# Shaping a nanobody against an SKP1-like protein

The target was a eukaryotic SKP1-like protein, from a family known as adaptors in ubiquitin ligases.

Target sequence: MITLRSSDGEEFAVTETVAKMSQTICHMIEDDCVDGTIPLPNVNSNILRLVIEYCNKHVPNEQPADGSNASQTDKETMAKWDKEFLNVDNSTLFNIILAANYLNIEGLLDLGCQKVADKMRGKTPEQIRETFDIKNDYSPEEEEEVRRENQWAFE

Starting nanobody, numbered sequentially: ELQLVESGGGLVQAGGSLTVSCAASGRTSGILLMGWSRQAPGKERELVAGITSRGNTFYADTVKGRFTISRDNAKNTLYLQMNSLKPEDTAMYYCAALSQVRPNFLQLYWGQGTQVTVSG

This is the structural model for those sequences.
Amino acid sequence: MITLRSSDGEEFAVTETVAKMSQTICHMIEDDCVDGTIPLPNVNSNILRLVIEYCNKHVPNEQPADGSNASQTDKETMAKWDKEFLNVDNSTLFNIILAANYLNIEGLLDLGCQKVADKMRGKTPEQIRETFDIKNDYSPEEEEEVRRENQWAFE
Amino acid sequence: ELQLVESGGGLVQAGGSLTVSCAASGRTSGILLMGWSRQAPGKERELVAGITSRGNTFYADTVKGRFTISRDNAKNTLYLQMNSLKPEDTAMYYCAALSQVRPNFLQLYWGQGTQVTVSG
């Protein structure tokens, strides 16, 4: 059992198999850098709960005795589940993408990016900006600081 | 700052083929998704194709089977191979990229577009 701690201090117990869905966490476990709790300072508890839910759904389960029929039905069921899982507001979607990228969870990152592309369909550039210029938790002062830092950091 | 420059547009006969390219320069390390959209005169902009940083691709139904998106990570260049072109494919084609510019900040970038005109 691995304990994950969110940025806001909530702890989540997961199996090692679930935790290893994240290549970042897998490397921490393999390096023996963690003796119990893995802090995840960039993922709050609401998002981490969703990330864990995705990982629980997608870890290999014990195979049923007749796996051939289950394999095809599992793919159709998984695709339906994935669509419903990401039927979330844009802020939540972006935070899931950021967490999946931070934790290097390949399937979740691809799923999130596919949803972003779907949301771009039929939109003007202005509508796309409104859809995807979702502010993180920055205050107005932090937003201005980020803009200034990005401006001077680019050539 | 990430910059996107499209090229390769031009005039082509119906049924023909054309490849457009998008060169990404500047801060390219945070790109999570790249794609192509297009806008015909008097029409809404539509997504044509996209590719994730992991290589998964997706296409609009109107181009599926005719267009292929690909990316050369060593050159930071996105490609759209367009086959069996129809007059309806005439549009300005725009490259876009979704990039993580800071740990908690995603930004969407666009190029200025390249014109594809299909005659016939």

The site was largely helical, with hydrophobic target residues such as Phe94, Leu98, Val116 and Phe132 alongside polar Asn101 and Asp110. All structures were predicted, and each outcome came from comparing computed interfaces, not from measurement. Each variant was made from the best design so far, the template, and its changes were kept only if it ranked better. Residues belong to the nanobody unless assigned to the target.

## p.Thr52Ser + p.Arg54Gly + p.Ser99Thr + p.Leu106Tyr

In CDR2, Thr52 and Arg54 hydrogen-bonded to target Asp110 and Asn104, respectively. In CDR3, Ser99 had no steady partner, while Leu106 lay against target Phe94 and Leu98. The variant ranked far worse. No reliable binding mode emerged, possibly because tyrosine crowded the hydrophobic patch.

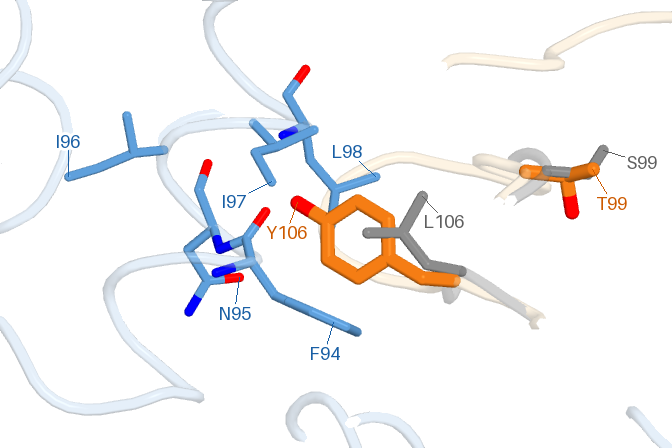
Changes p.Leu106Tyr + p.Ser99Thr overlaid on the template pose near target Phe94 and Leu98 (old side chains gray, new orange, target blue). Here and below, any dashes link polar atoms that lie close in one sampled model; the text follows the consensus of the predictions, so the two can differ.

## p.Arg54Gly + p.Asn56Thr + p.Phe58Ile + p.Phe105Ala

Arg54 and Asn56 met target Asp110, Phe58 covered target Gln114 and Ala117, and Phe105 grazed target Leu98. Predicted affinity was essentially unchanged. Thr56 preserved a hydrogen bond to target Asp110 and reached target Gln114, perhaps offsetting contacts lost elsewhere.

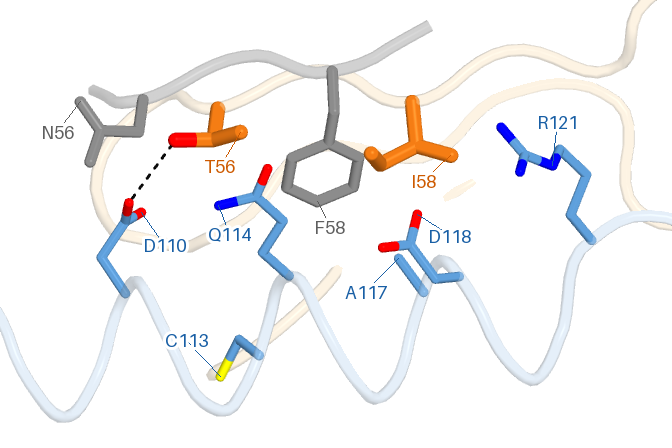
Changes p.Phe58Ile + p.Asn56Thr near target Asp110, Gln114 and Ala117.

## p.Leu32Arg + p.Leu33Phe + p.Arg54Glu + p.Phe105His

The CDR1 leucines touched target Asn101, Cys113 and Val116; Arg54 lay against target Glu106 and Asp110, and Phe105 was peripheral. These changes were expected to reduce affinity greatly. Placement became uncertain, though glutamate beside two acids suggested repulsion.

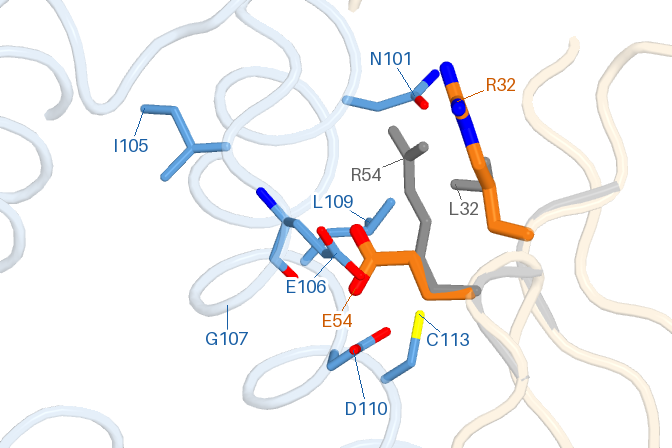
Changes p.Arg54Glu + p.Leu32Arg overlaid on the template pose near target Asn101, Glu106 and Asp110.

## p.Asn104Met + p.Leu106Ile

Asn104 made a backbone hydrogen bond to target Asn136, and Leu106 contacted target Phe94 and Leu98. The pair ranked worse, with no pose dependable enough to explain why.

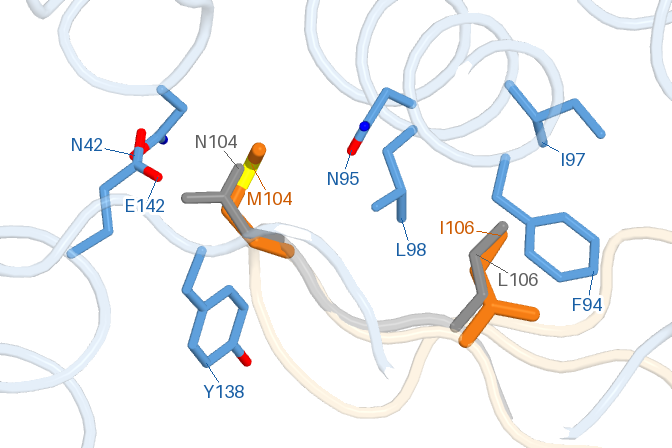
Changes p.Asn104Met + p.Leu106Ile near target Phe94, Leu98 and Tyr138.

## p.Ser53Val + p.Arg102Leu + p.Phe105Tyr + p.Tyr109Asn

Arg102 formed a salt bridge with target Glu149; the other three had little or no contact. The ranking hardly moved. Leu102 and Tyr105 both met target Tyr138 and Val146, so new packing may have compensated for the lost charge pair.

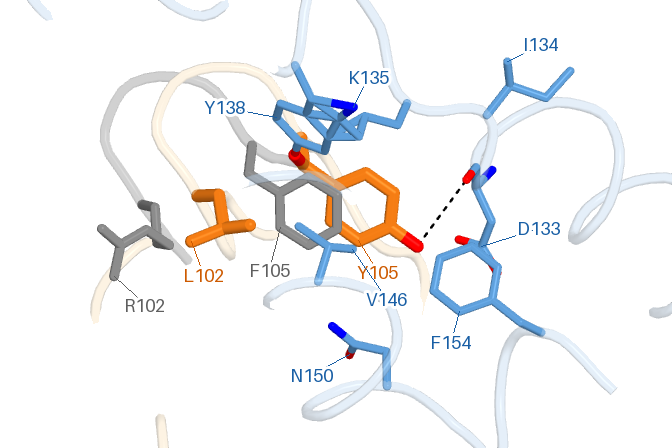
Changes p.Phe105Tyr + p.Arg102Leu near target Asp133, Tyr138 and Val146.

## p.Leu32Phe + p.Asn104Pro

Leu32 rested on target Asn101, and Asn104 bonded to target Asn136. Expected affinity fell sharply, and the pose was unresolved. Phenylalanine may have been too bulky, or proline may have distorted CDR3.

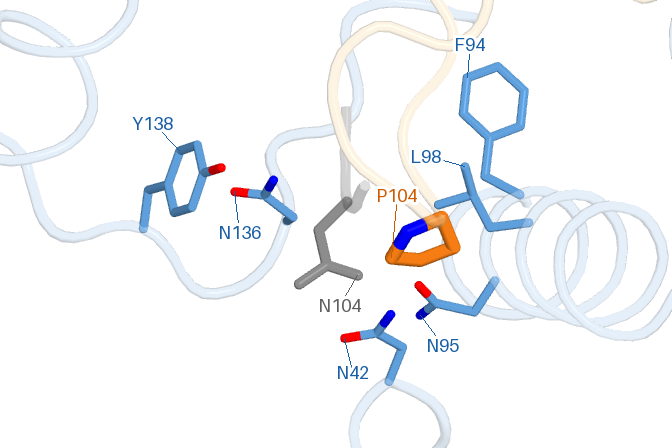
Change p.Asn104Pro overlaid on the template pose near target Asn136 and Tyr138.

## p.Gln100Asn + p.Arg102Phe

Gln100 hydrogen-bonded to target Asn101, while Arg102 paired with target Glu149. This variant ranked worse. Phe102 found target Tyr138, but both polar links disappeared; asparagine, one methylene shorter than glutamine, probably could not reach its partner.

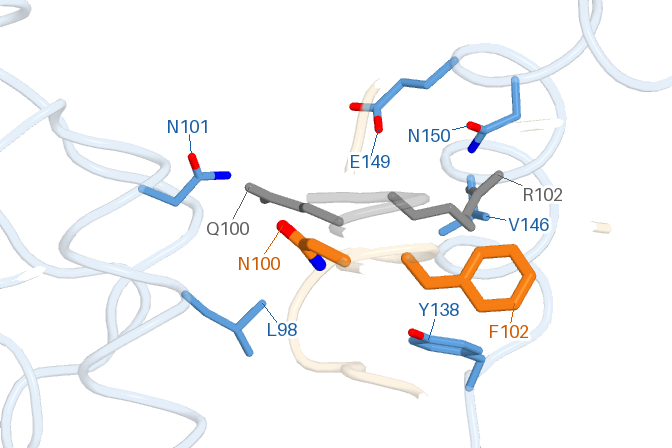
Changes p.Arg102Phe + p.Gln100Asn near target Asn101, Tyr138 and Glu149.

## p.Ser53Arg + p.Leu108Phe

Ser53 only brushed target Leu109, whereas Leu108 sat against target Ile128 and Phe132. The pair was expected to enhance affinity and entered the template. Arg53 hydrogen-bonded to target Asn101, and Phe108 added target Val116 and Met120 to leucine's contacts. Either gain could have outweighed the accompanying loosening of CDR1.

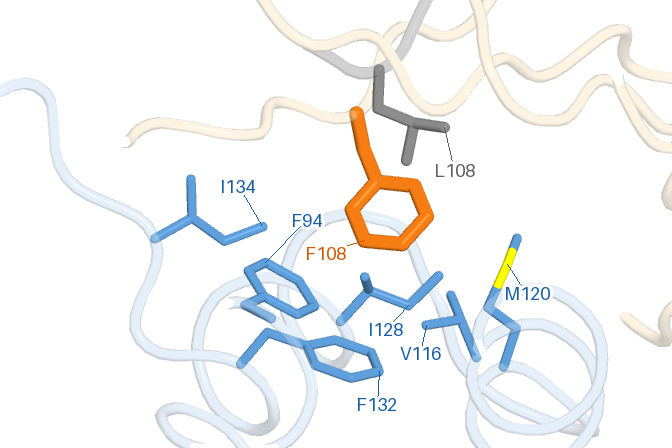
Change p.Leu108Phe among target Val116, Met120, Ile128 and Phe132.

## p.Leu32Phe + p.Leu106Ile

Leu32 now only skimmed the surface, while Leu106 nestled against target Phe94, Ile97 and Leu98. The variant ranked far worse and could not be placed reliably. This second setback involving Phe32 suggested limited room there, although the change was never tested alone.

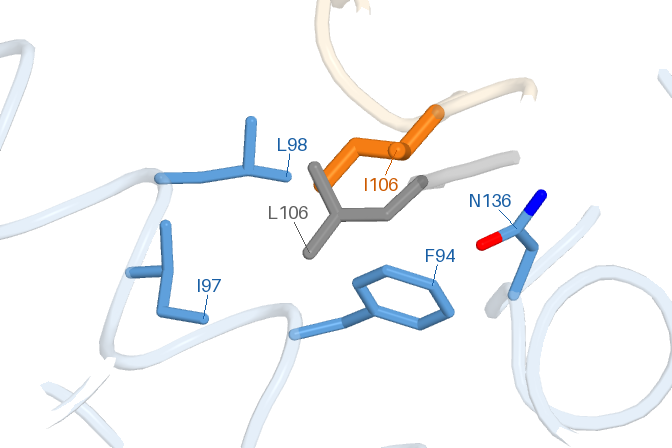
Change p.Leu106Ile near target Phe94, Ile97 and Leu98.

## p.Leu32Tyr + p.Arg53Trp + p.Ala96Val + p.Leu106Ile

Leu32 and Ala96 made glancing contacts, Arg53 bonded to target Asn101, and Leu106 occupied its hydrophobic patch. A large loss of affinity was predicted. No trustworthy pose remained, perhaps because of added bulk and branching.

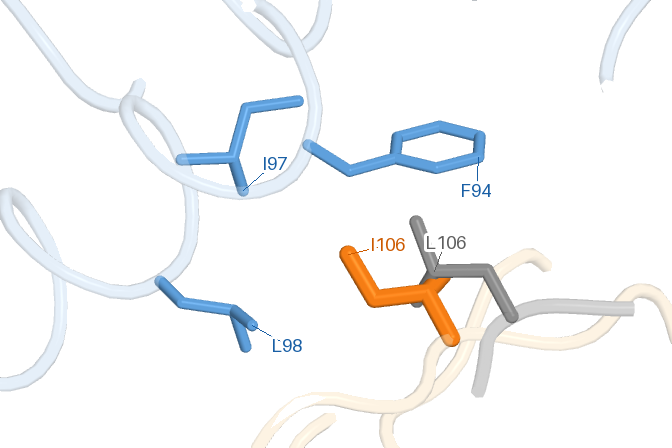
Change p.Leu106Ile beside target Phe94, Ile97 and Leu98.

## p.Asn56Phe + p.Gln100Trp

Asn56 and Gln100 hydrogen-bonded to target Asp110 and Asn101, respectively. Their replacement was expected to reduce affinity severely. The binding mode was uncertain, but large aromatic rings probably could not reproduce the amides' bonds.

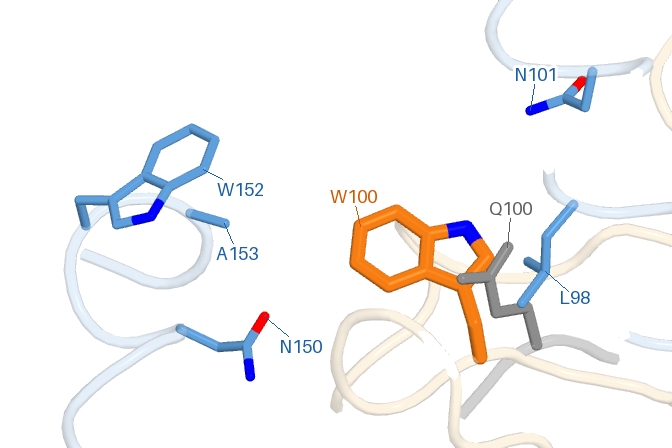
Change p.Gln100Trp near target Leu98, Asn101 and Trp152.

## p.Arg102Tyr + p.Leu106Ile

Arg102 now merely grazed target Tyr138; Leu106 engaged target Phe94, Ile97 and Leu98. The result ranked worse. Ile106 kept those partners, and Tyr102 met target Tyr138 and Val146. The cost may have lain in the framework, where Arg45 lost a backbone bond to target Gly122 and Trp110 lost packing against target Met120.

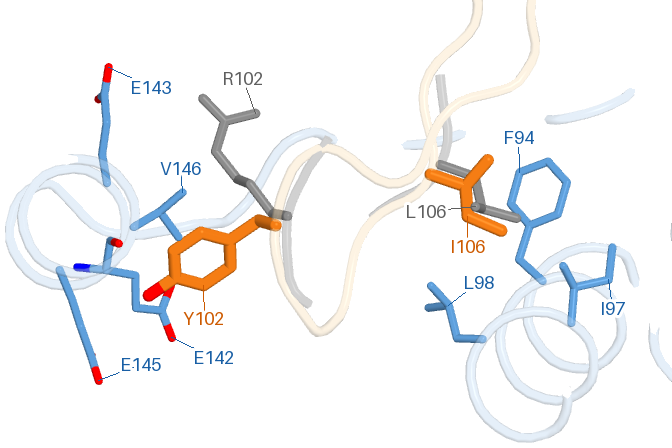
Changes p.Leu106Ile + p.Arg102Tyr near target Phe94, Leu98 and Val146.

## p.Arg53Asn + p.Gln100Phe + p.Asn104Phe + p.Phe105Ser

Arg53 and Gln100 both bonded to target Asn101; Asn104 touched target Tyr138, and Phe105 touched target Ile134 and Asn136. The variant ranked far worse. It had no credible pose, plausibly because both hydrogen-bonding residues were replaced together.

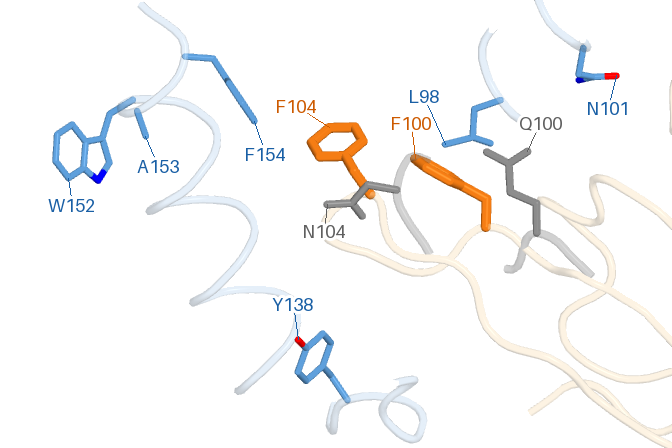
Changes p.Asn104Phe + p.Gln100Phe near target Leu98, Asn101 and Tyr138.

## p.Leu106Tyr + p.Phe108Leu

Leu106 and Phe108 covered hydrophobic surface around target Phe94 and Met120. Predicted affinity dropped steeply, and placement was unreliable. The reversion probably surrendered packing, while tyrosine may again have fitted poorly.

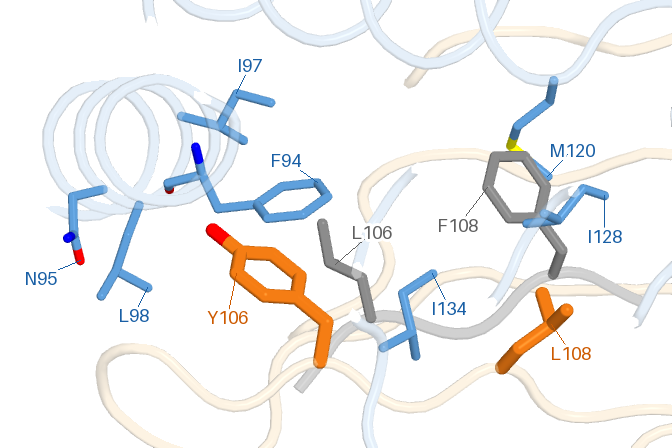
Changes p.Leu106Tyr + p.Phe108Leu near target Phe94, Met120 and Ile128.

## p.Thr52Asn + p.Leu98Met + p.Arg102Trp + p.Pro103Met

Thr52 bonded to and rested against target Asp110, the nanobody's Leu98 touched target Val116, and Arg102 and Pro103 were marginal. This combination ranked far worse. Asn52 kept the bond without the packing, and Trp110 lost its hold on target Met120. The other three replacements gained partners, so contacts did not readily explain so large a decline.

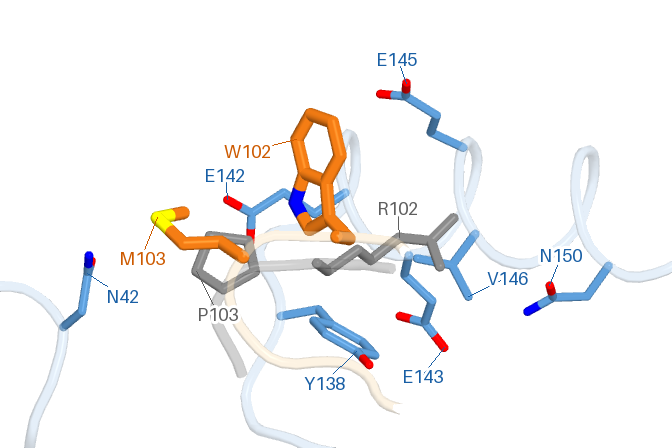
Changes p.Arg102Trp + p.Pro103Met near target Asn42 and Val146.

## p.Leu98Phe + p.Arg102Gly

The nanobody's Leu98 lay against target Val116, while Arg102 scarcely reached target Tyr138. The variant ranked better and became the template. Phe98 spanned target Phe94, Ile97 and Val116, and Leu32 settled against target Leu109. With Gly102 making little contact, the ring's broader hydrophobic coverage was a plausible, though unisolated, cause.

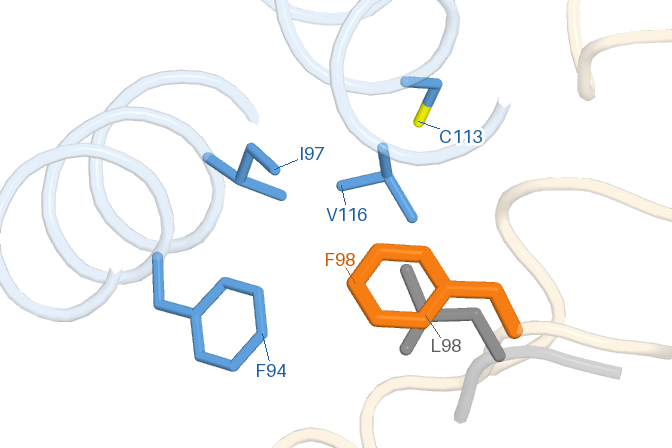
Change p.Leu98Phe among target Phe94, Ile97 and Val116.

## p.Arg54Ala + p.Asn56Thr + p.Phe58Ile + p.Phe105Glu

Arg54 formed salt bridges with target Glu106 and Asp110, and Asn56 bonded to the latter. Phe58 covered target Gln114 and Ala117; Phe105 now contacted target Tyr138 and Val146. The set was expected to enhance affinity and was carried forward.

Ala54 retained packing without the salt bridges, Thr56 kept the hydrogen bond and joined Ile58 against target Gln114, and Glu105 made little contact. Leu33 traded target Cys113 for target Val116. Smaller CDR2 side chains may have seated better, although similar changes had earlier been neutral.

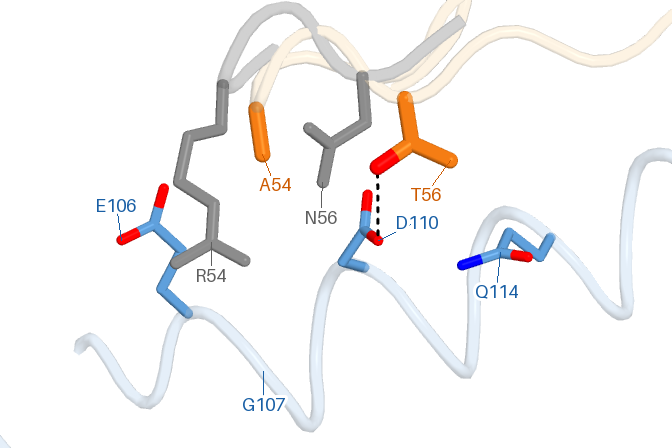
Changes p.Arg54Ala + p.Asn56Thr near target Glu106, Asp110 and Gln114.

## p.Thr52Tyr + p.Gln100Phe

Thr52 and Gln100 still hydrogen-bonded to target Asp110 and Asn101, respectively. The aromatic pair ranked far worse. Both bonds vanished and the nanobody shifted, with Tyr52 against target Gln114 and Phe100 against target Leu98 and Asn101. Leu33, Leu47 and Ala54 lost contacts, suggesting that the rings disturbed the wider fit.

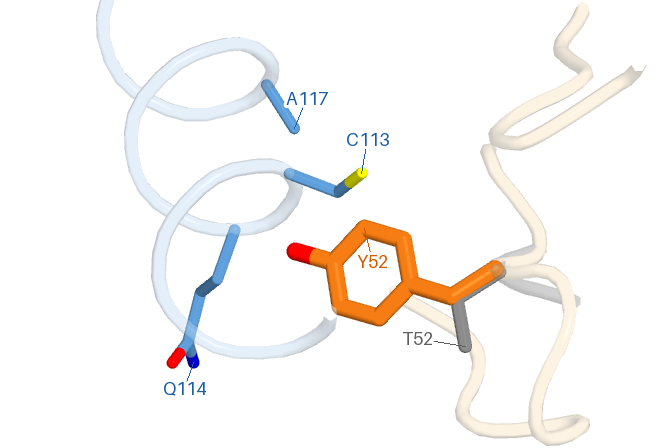
Change p.Thr52Tyr near target Cys113, Gln114 and Ala117, with the template overlaid on the new pose.

## The resulting design

The best design carried p.Ser53Arg + p.Arg54Ala + p.Asn56Thr + p.Phe58Ile + p.Leu98Phe + p.Arg102Gly + p.Phe105Glu + p.Leu108Phe. It ranked far better than the start, with a confidently predicted interface.

Final sequence: ELQLVESGGGLVQAGGSLTVSCAASGRTSGILLMGWSRQAPGKERELVAGITRAGTTIYADTVKGRFTISRDNAKNTLYLQMNSLKPEDTAMYYCAAFSQVGPNELQFYWGQGTQVTVSG

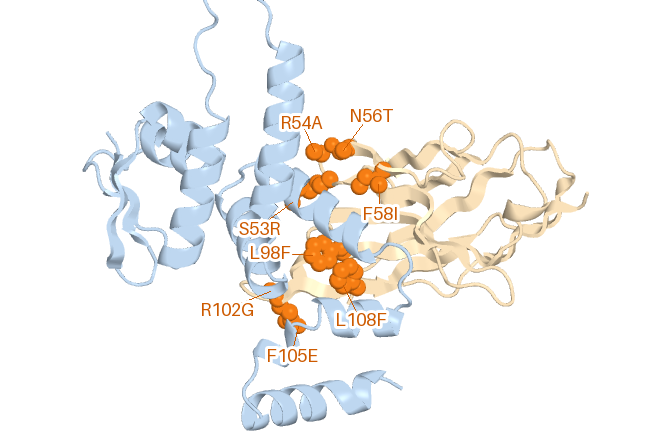
The final complex, with the target pale blue, the nanobody pale orange and changed side chains as orange spheres.

## What this target wants

The predictions favored a hydrophobic CDR3 core: Phe98, Leu106 and Phe108 covering target Phe94, Ile97, Leu98, Val116, Met120, Ile128 and Phe132, supported by the CDR1 leucines and framework Arg45, Leu47 and Trp110. Beside it, they favored polar side chains of suitable reach, with Thr52 and Thr56 bonding to target Asp110, and Arg53 and Gln100 to target Asn101. Salt bridges from positions 54 and 102, and rings at 58 and 105, appeared dispensable.

The predictions disfavored aromatics at hydrogen-bonding positions 52, 56 and 100, larger residues at 32, isoleucine or tyrosine at 106, and replacement of the nanobody's Asn104. Because changes always came in groups, each of these preferences remained an inference.